# Fitting a helical minibinder to a hemerythrin domain

An arginine, paired with a nearby glutamate, stood amid the leucines, alanines and prolines of a helical face on a hemerythrin domain-containing protein from Betaproteobacteria. That face was the target of a 91-residue minibinder.

Target sequence: MKRSFPLIQLSREHHTALVLAKRAGTCVGDAAASAALLSRINSEYAPDLLAHFATEERELPGVVAPIAPSLILRLFNEHSQLRAFLARIHAGDVTALQPFGELLAAHVRFEERELFPCFETTSNN

Starting binder: MLSKKLKEELEKFLDFTKAFFLLMIRLARQILSLAEEIRRRAEAGDDDDDIERSLKFLAAFMESYETQAKYFVKVFVSRLRKFIRKIKKQQ

This is the structural model for those sequences.
Amino acid sequence: MKRSFPLIQLSREHHTALVLAKRAGTCVGDAAASAALLSRINSEYAPDLLAHFATEERELPGVVAPIAPSLILRLFNEHSQLRAFLARIHAGDVTALQPFGELLAAHVRFEERELFPCFETTSNN
Amino acid sequence: MLSKKLKEELEKFLDFTKAFFLLMIRLARQILSLAEEIRRRAEAGDDDDDIERSLKFLAAFMESYETQAKYFVKVFVSRLRKFIRKIKKQQ
């Protein structure tokens, strides 16, 4: 799906998020890989993800909420859960990696398949 | 007595209101937990870079709280007022 501005950059960032989600799932049972990924999330991915969530929370509700407020509640709820996983990862909890990856992938799919199309339809009118 | 349609609309509105406030409670608990963790790390003499990262997390959670609270005022209070008008019109 071709995205309009401002969704183009957010959708590009979703590619990185999906790669991260896959890696979080494949490191299960590998202590060295898990520790390395946790360290890289804390130093590199987490700041970018937090900025990504903040941008969506600022830009999308004004357009989407008048038509589909339940999509915005889901956005806020899933962002809250992802932030909680990131906090556990920050604290060194490698057991958060798998559920974090699972939710992140599902959340990206929600945004690309439901939320972003709603935003684009509403914005073009 | 509220009509069946208006009762159903009110129930949906109250469900959304409950879901939103449960989310805000969760965010407030996350903020509190981060603040307590920062206190413990500072008392333990943790590295300055680790404290800075924790403070950036706290700021991100607080920014999200502010954004969601502003959204509630803009959307949910307006919907509450519409309900009051519908109830008065039914009377």
């Amino acid at each position: 799906m071709k995205r309009s501005f401002p969704l183009i950059q957010l959708s590009r960032e979703h590619h990185t998020a999906l790669v991260l989600a896959k890696r979080a799932g494949t490191c299960v049972g590998d202590a060295a890989a898990s520790a390395a990924l946790l360290s890289r999330i804390n130093s590199e991915y987490a700041p970018d993800l937090l900025a990504h969530f903040a941008t969506e929370e600022r830009e999308l509700p004004g357009v989407v909420a008048p038509i589909a407020p339940s999509l915005i509640l889901r956005l806020f709820n899933e962002h809250s859960q992802l932030r909680a996983f990131l906090a556990r990862i920050h604290a060194g909890d490698v057991t958060a990696l798998q559920p974090f990856g699972e939710l992140l992938a599902a959340h990206v799919r929600f945004e690309e398949r439901e939320l972003f199309p709603c935003f684009e339809t509403t914005s073009n009118n | 007595m509220l009509s069946k349609k208006l009762k159903e609309e009110l129930e949906k509105f109250l469900d959304f209101t409950k879901a939103f406030f449960l989310l805000m409670i969760r965010l407030a608990r996350q903020i509190l937990s981060l603040a307590e963790e920062i206190r413990r790390r500072a008392e333990a003499g943790d590295d300055d870079d680790d404290i800075e990262r924790s403070l950036k997390f706290l700021a991100a959670f607080m920014e999200s709280y502010e954004t969601q609270a502003k959204y509630f005022v803009k959307v949910f209070v307006s919907r509450l007022r519409k309900f009051i008008r519908k109830i008065k019109k039914q009377q």

All structures and binding outcomes described here came from computational prediction, and none was measured.

In the starting model, binder helix 1 ran along the target's L73, F76, N77 and S80. Helix 2 covered the target's L50, P61 and H90, and its S64 hydrogen-bonded to the charged pair, E57 and R83. Each trial mutated the incumbent, the best binder so far, and was compared with it.

## Around the target's F76 and L50

In trial 1, the binder bearing Q30→H and Q68→F was predicted to stick about as well as the incumbent. On helix 1, H30 kept a hydrogen bond to target S80 and packed against A84. On helix 2, F68 reached target L73 as well as F76. The extra contacts brought no evident benefit, and the starting design stayed.

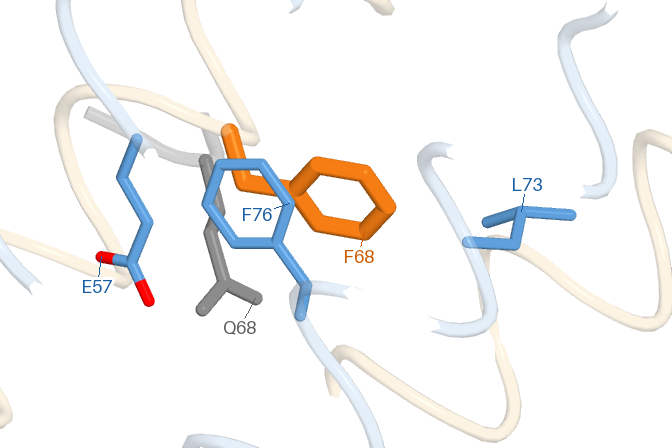
Q68→F near target E57, L73 and F76, with the old side chain gray, the new one orange and target residues blue. Dashes in these pictures mark polar contacts in a single prediction; a bond that most other predictions lack is treated as absent in the text.

In trial 2, the predicted grip of the V75→Q variant neither tightened nor loosened. The valine on helix 2 had only grazed target A65, and glutamine found no lasting partner, so little seemed to be at stake.

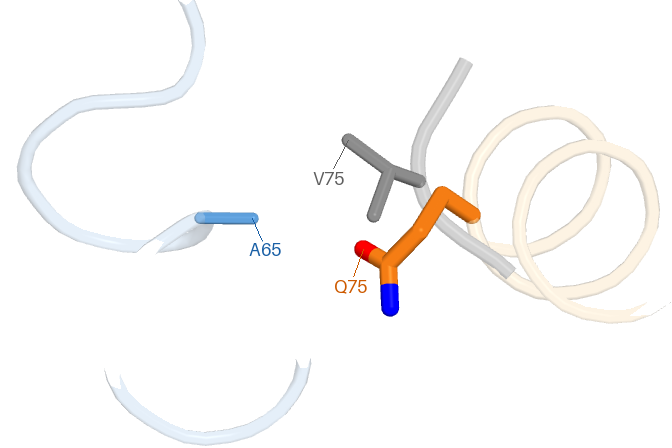
V75→Q beside target A65.

Trial 3, A60→K with F76→L on helix 2, was a predicted impairment. K60 lay against target L50, as alanine had, while binder position 76 made no stable contact in either form. A charge beside leucine or altered packing within the binder could have been responsible.

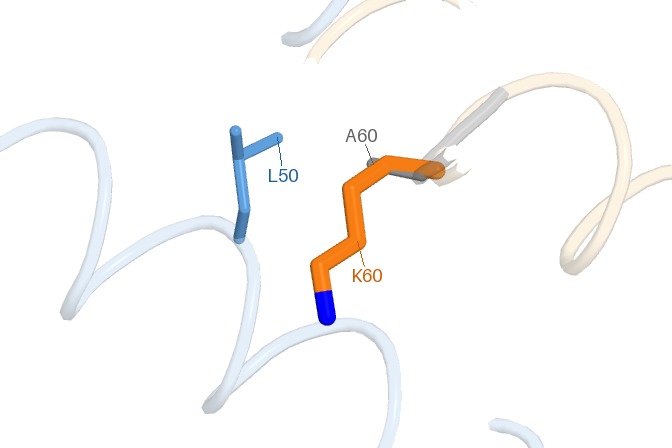
A60→K beside target L50.

In trial 4, the binder bearing F20→L was expected to hold as well as the incumbent. Phenylalanine on helix 1 had rested on target L73, and leucine touched both L73 and F76. This hydrophobic patch apparently did not require a ring.

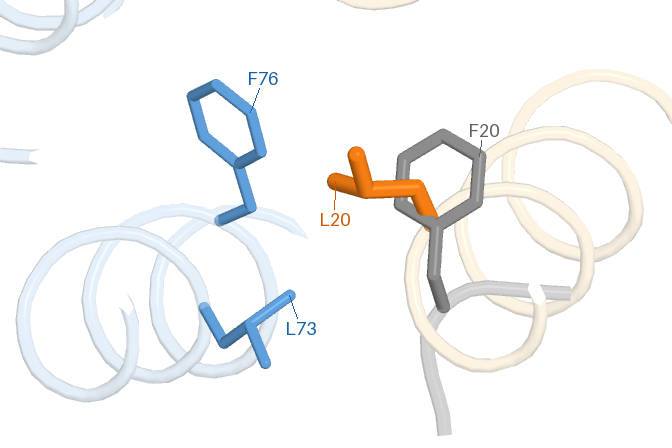
F20→L with target L73 and F76.

In trial 5, R26→N left the modelled grip about the same. Arginine on helix 1 had hydrogen-bonded to target N77, whereas the shorter asparagine bonded to S80, exchanging one polar partner for another. The starting design remained the incumbent.

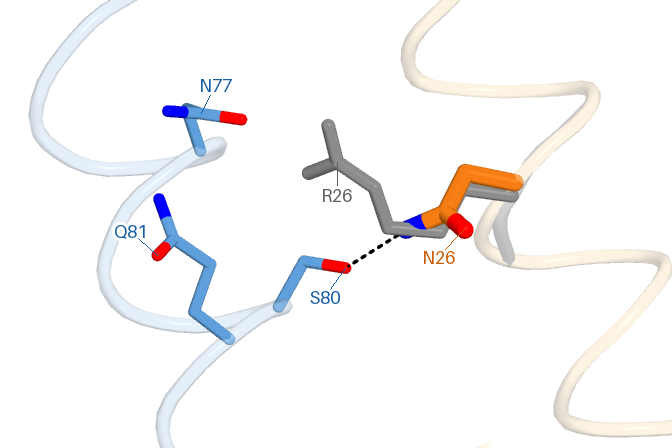
R26→N near target N77, S80 and Q81.

Trial 6, F20→M with A60→Q, was a predicted improvement and became the incumbent. M20 spanned target L73 and F76. Q60 retained the packing on target L50 and added a hydrogen bond to the backbone of P47, although binder F16 slipped off target P69. Leucine had made the same contacts at position 20 without benefit, which hinted at Q60, but neither mutation was tested alone.

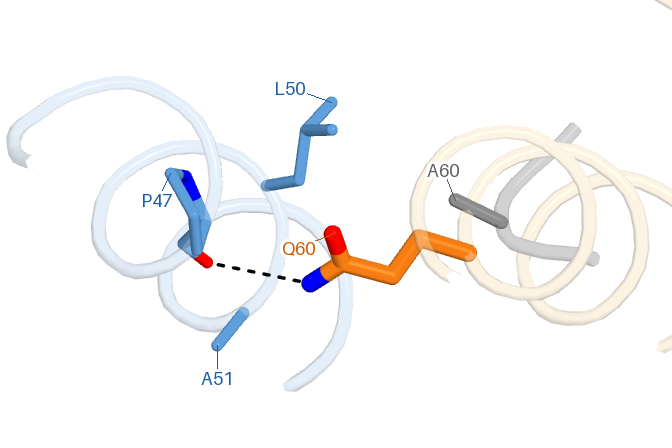
A60→Q with target P47, L50 and A51.

## Along the two binder helices

In trial 7, the binder bearing L23→Q, L34→Y and S54→N was predicted to stick less well than the incumbent. Q23 hydrogen-bonded to target N77 but gave up leucine's packing on F76, and binder M20 lost that ring too. Y34 settled on target A87, while N54 lacked serine's hydrogen bond to target H90. The losses plausibly outweighed the gains, though no single mutation could be blamed.

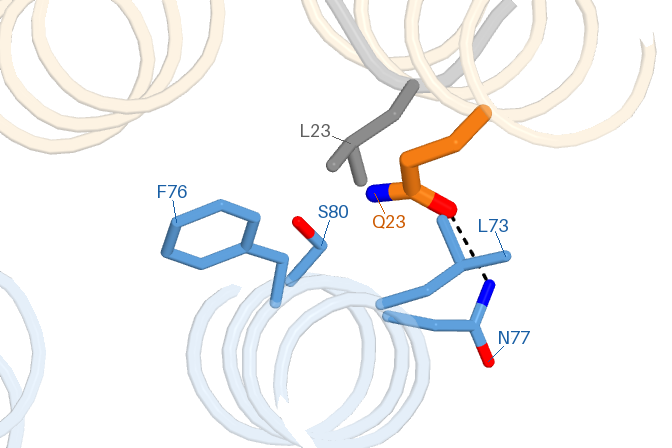
L23→Q among target L73, F76, N77 and S80.

In trial 8, the modelled grip loosened with Q60→M and E63→Y. M60 packed on target L50 and A51, and Y63 reached A54, where glutamate had made no stable contact. Methionine, however, could not reproduce the hydrogen bond to the target's P47 backbone, a possible cause of the decline.

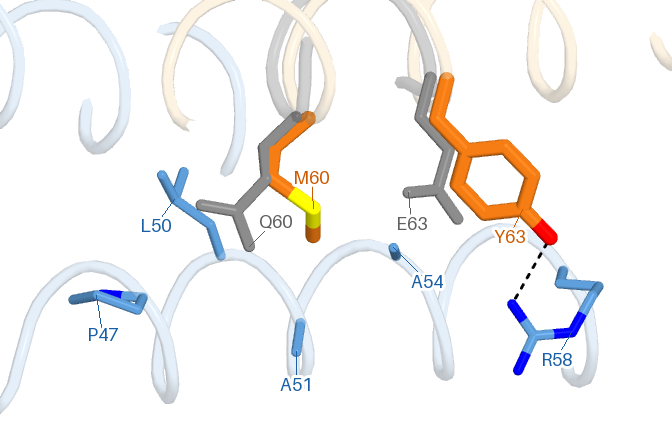
Q60→M and E63→Y near target P47, L50, A51, A54 and R58.

Trial 9, combining Q30→E, R41→L and F57→H, was a severe predicted impairment, and the complex could not be placed with confidence. In the incumbent, Q30 had hydrogen-bonded to target S80 and R41 to the backbone of H90, while F57 nestled among target L50, L86, A87 and H90. A more polar ring in that largely hydrophobic pocket was a reasonable suspect, but all three sites had changed together.

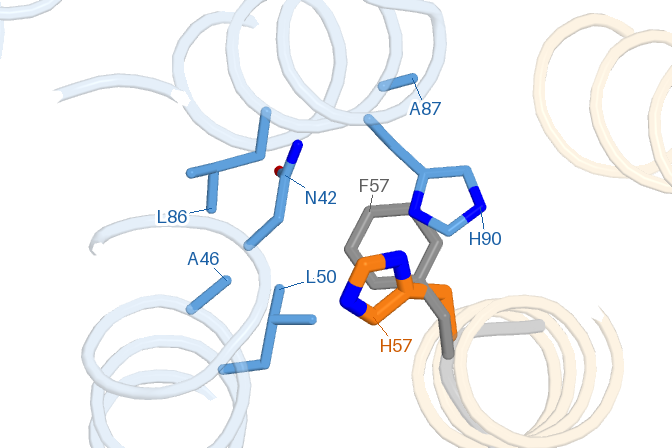
F57→H, with the variant laid onto the earlier design's pose, among target N42, A46, L50, L86, A87 and H90.

In trial 10, the binder bearing E8→K and L58→H was expected to hold less well than the incumbent. Neither position, on helices 1 and 2 respectively, touched the target steadily before or after, so the contacts offered no explanation.

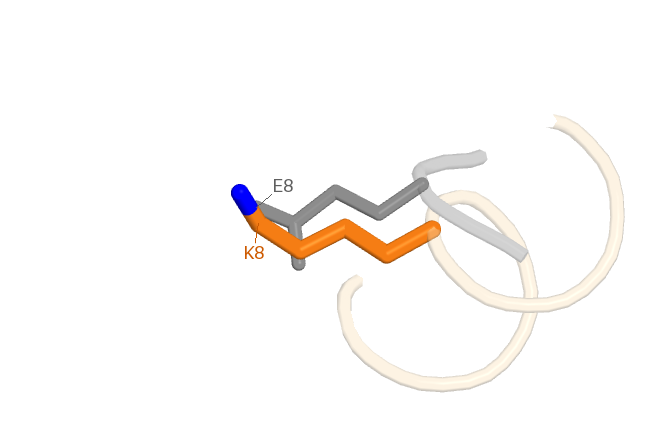
E8→K, with no target residue near enough to be drawn.

## The charged pair and its surroundings

In trial 11, S64→N loosened the predicted grip. Like serine, asparagine hydrogen-bonded to target E57 and R83, and it also packed on R83. Binder F16 regained target P69, but binder T67 lost target R58. The larger side chain may have shifted helix 2 unfavorably in this sequence.

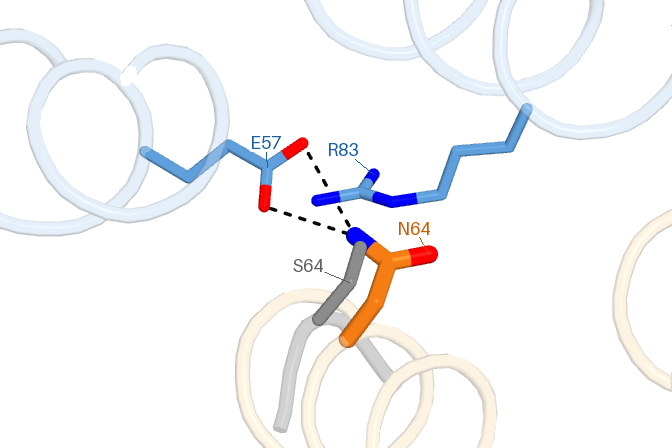
S64→N with target E57 and R83.

Trial 12, E63→I with Y71→L, was a predicted wash. Position 63 stayed clear of the target. Y71 had covered target P61, A65, I72 and F76, whereas leucine kept only P61 and F76, and binder S64 lost its bond to target E57. The broad tyrosine contact thus appeared dispensable.

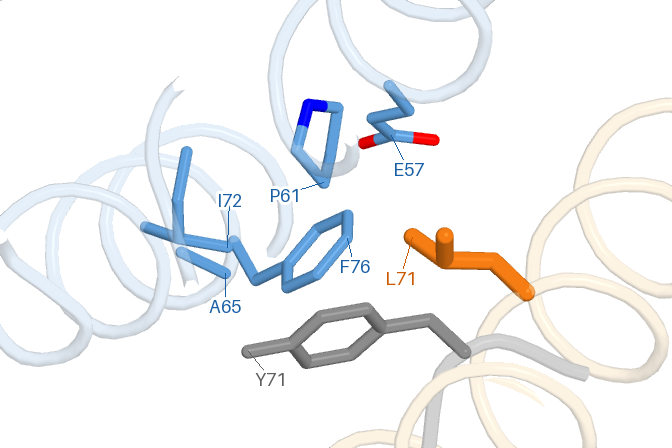
Y71→L among target E57, P61, A65, I72 and F76.

In trial 13, the binder bearing S64→D was predicted to stick far less well than the incumbent, and no reliable binding arrangement emerged. Serine's hydroxyl can both donate and accept hydrogen bonds. Aspartate might have suited target R83, but it probably set a negative charge against target E57.

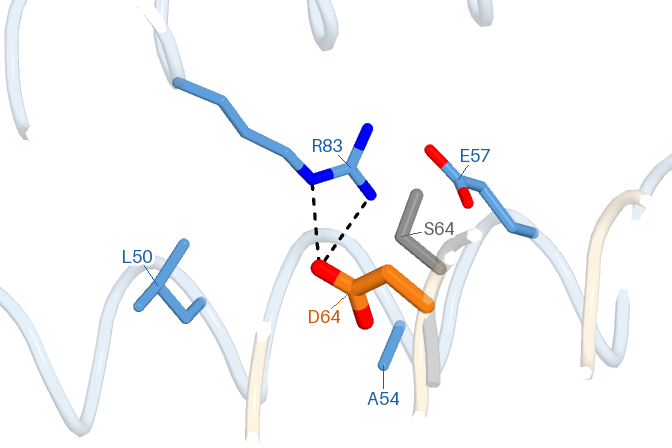
S64→D near target L50, A54, E57 and R83.

## Helix 1 and the target's F76 to H90

In trial 14, the modelled grip of the L23→N variant loosened. Leucine had packed on target F76 and N77, and asparagine kept only F76. Together with the Q23 variant, this suggested that the position preferred a hydrophobic side chain able to cover both.

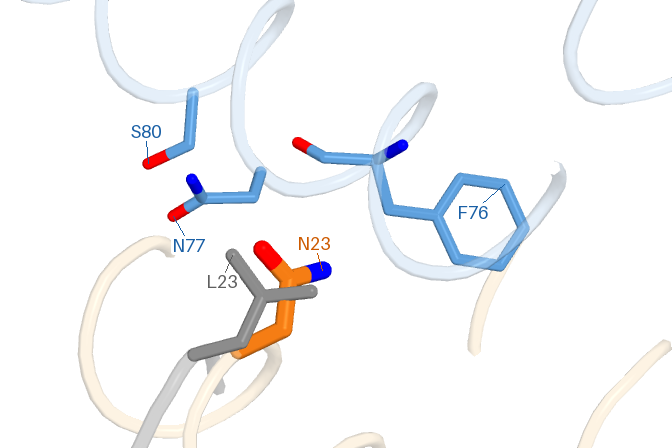
L23→N near target F76, N77 and S80.

Trial 15, R41→K, made no appreciable predicted difference. Lysine preserved the charge but only brushed target H90, losing arginine's hydrogen bond to its backbone. That bond seemed to matter little, and the trial 6 design stayed.

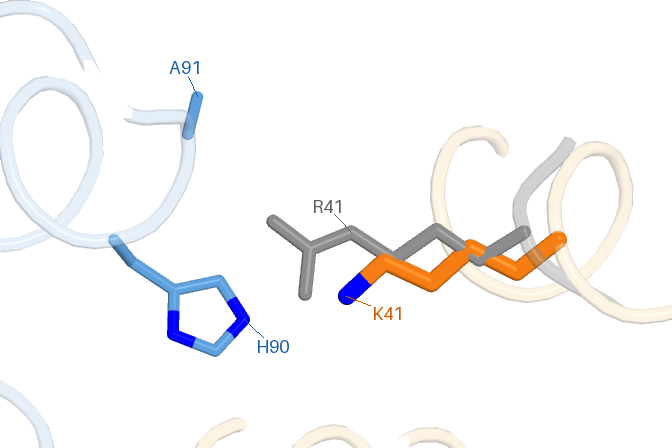
R41→K beside target H90 and A91.

In trial 16, the binder bearing L34→I was predicted to stick better and became the incumbent. Leucine had scarcely reached target A87, whereas isoleucine packed against it. Binder Q30 also traded one hydrogen bond to target S80 for packing on R83. Tyrosine had reached A87 too, in a variant that fared worse, so the gain may have reflected isoleucine's particular shape.

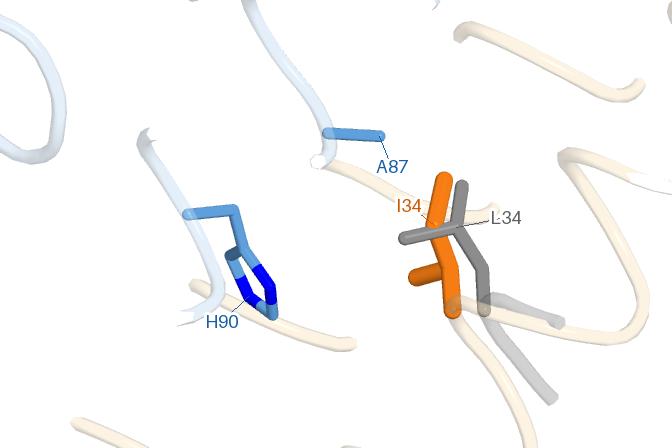
L34→I beside target A87 and H90.

## Toward the target's P61 and P66

In trial 17, the predicted grip tightened with S64→N and Y71→T, and both were carried forward. N64 hydrogen-bonded to and packed on target R83, but no longer bonded to E57. T71 gave up most of tyrosine's contacts, kept target P61 and hydrogen-bonded to the backbone of E57. Binder T67 and V75 gained target A54 and P61 respectively, although I34 left A87. Since S64→N alone had hurt an earlier incumbent, the smaller threonine may have let helix 2 settle in a way that accommodated it.

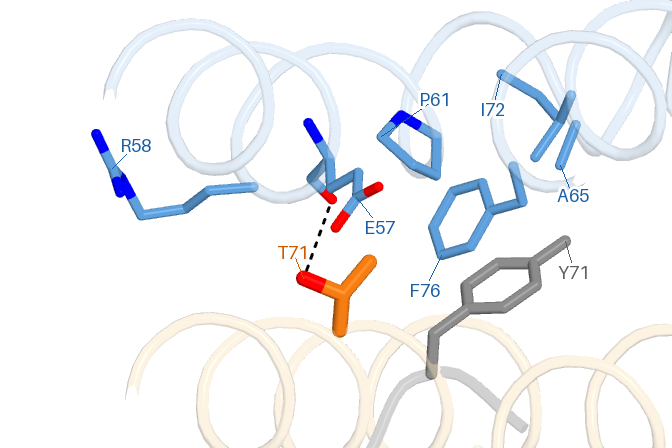
Y71→T among target E57, R58, P61, A65, I72 and F76.

Trial 18, combining R26→D, R79→L and K82→R, was a predicted improvement, and all three were kept. D26 retained a hydrogen bond to target S80 but lost the one to N77. On helix 2, R79 had only skimmed target A65 and P69, and K82 had lacked a stable partner. Now L79 and R82 both packed on the target's loop residue P66. Covering this nonpolar ring may have helped, though no mutation was isolated.

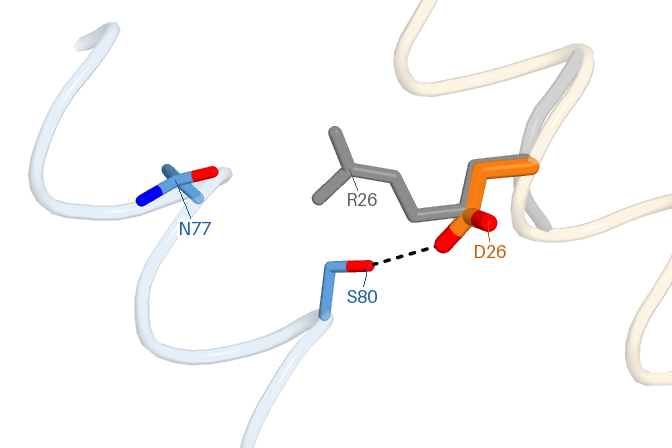
R26→D beside target N77 and S80.

## The whole interface

The trial 18 design was the best overall, with a confidently modelled interface and far better predicted binding than the start. It carried F20→M, R26→D, L34→I, A60→Q, S64→N, Y71→T, R79→L and K82→R.

Final binder: MLSKKLKEELEKFLDFTKAMFLLMIDLARQILSIAEEIRRRAEAGDDDDDIERSLKFLAQFMENYETQAKTFVKVFVSLLRRFIRKIKKQQ

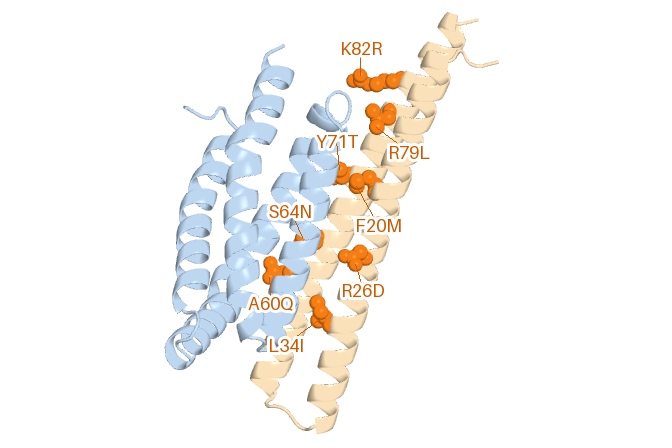
The final complex, with the target pale blue, the binder pale orange and side chains that differ from the start as orange spheres.

The predictions favored hydrophobic side chains at binder positions 16, 20 and 23, covering the target's L73 and F76 patch, and isoleucine at 34 facing A87. Binder F57 stayed in the pocket formed by target L50, L86, A87 and H90. Further along, the favored design placed binder V75 on target P61, and L79 and R82 on target P66.

Between these patches, the models favored polar groups with definite partners: binder D26 and Q30 at target S80, S54 at target H90, and Q60 and T71 at the target's P47 and E57 backbones. Position 64, facing target E57 and R83, suited a small neutral hydrogen-bonding residue, with asparagine favored only alongside T71.

The predictions argued most clearly against aspartate at binder position 64 and a polar amide at 23, and more tentatively against making position 57 polar. Added contacts alone were no guarantee of better predicted binding.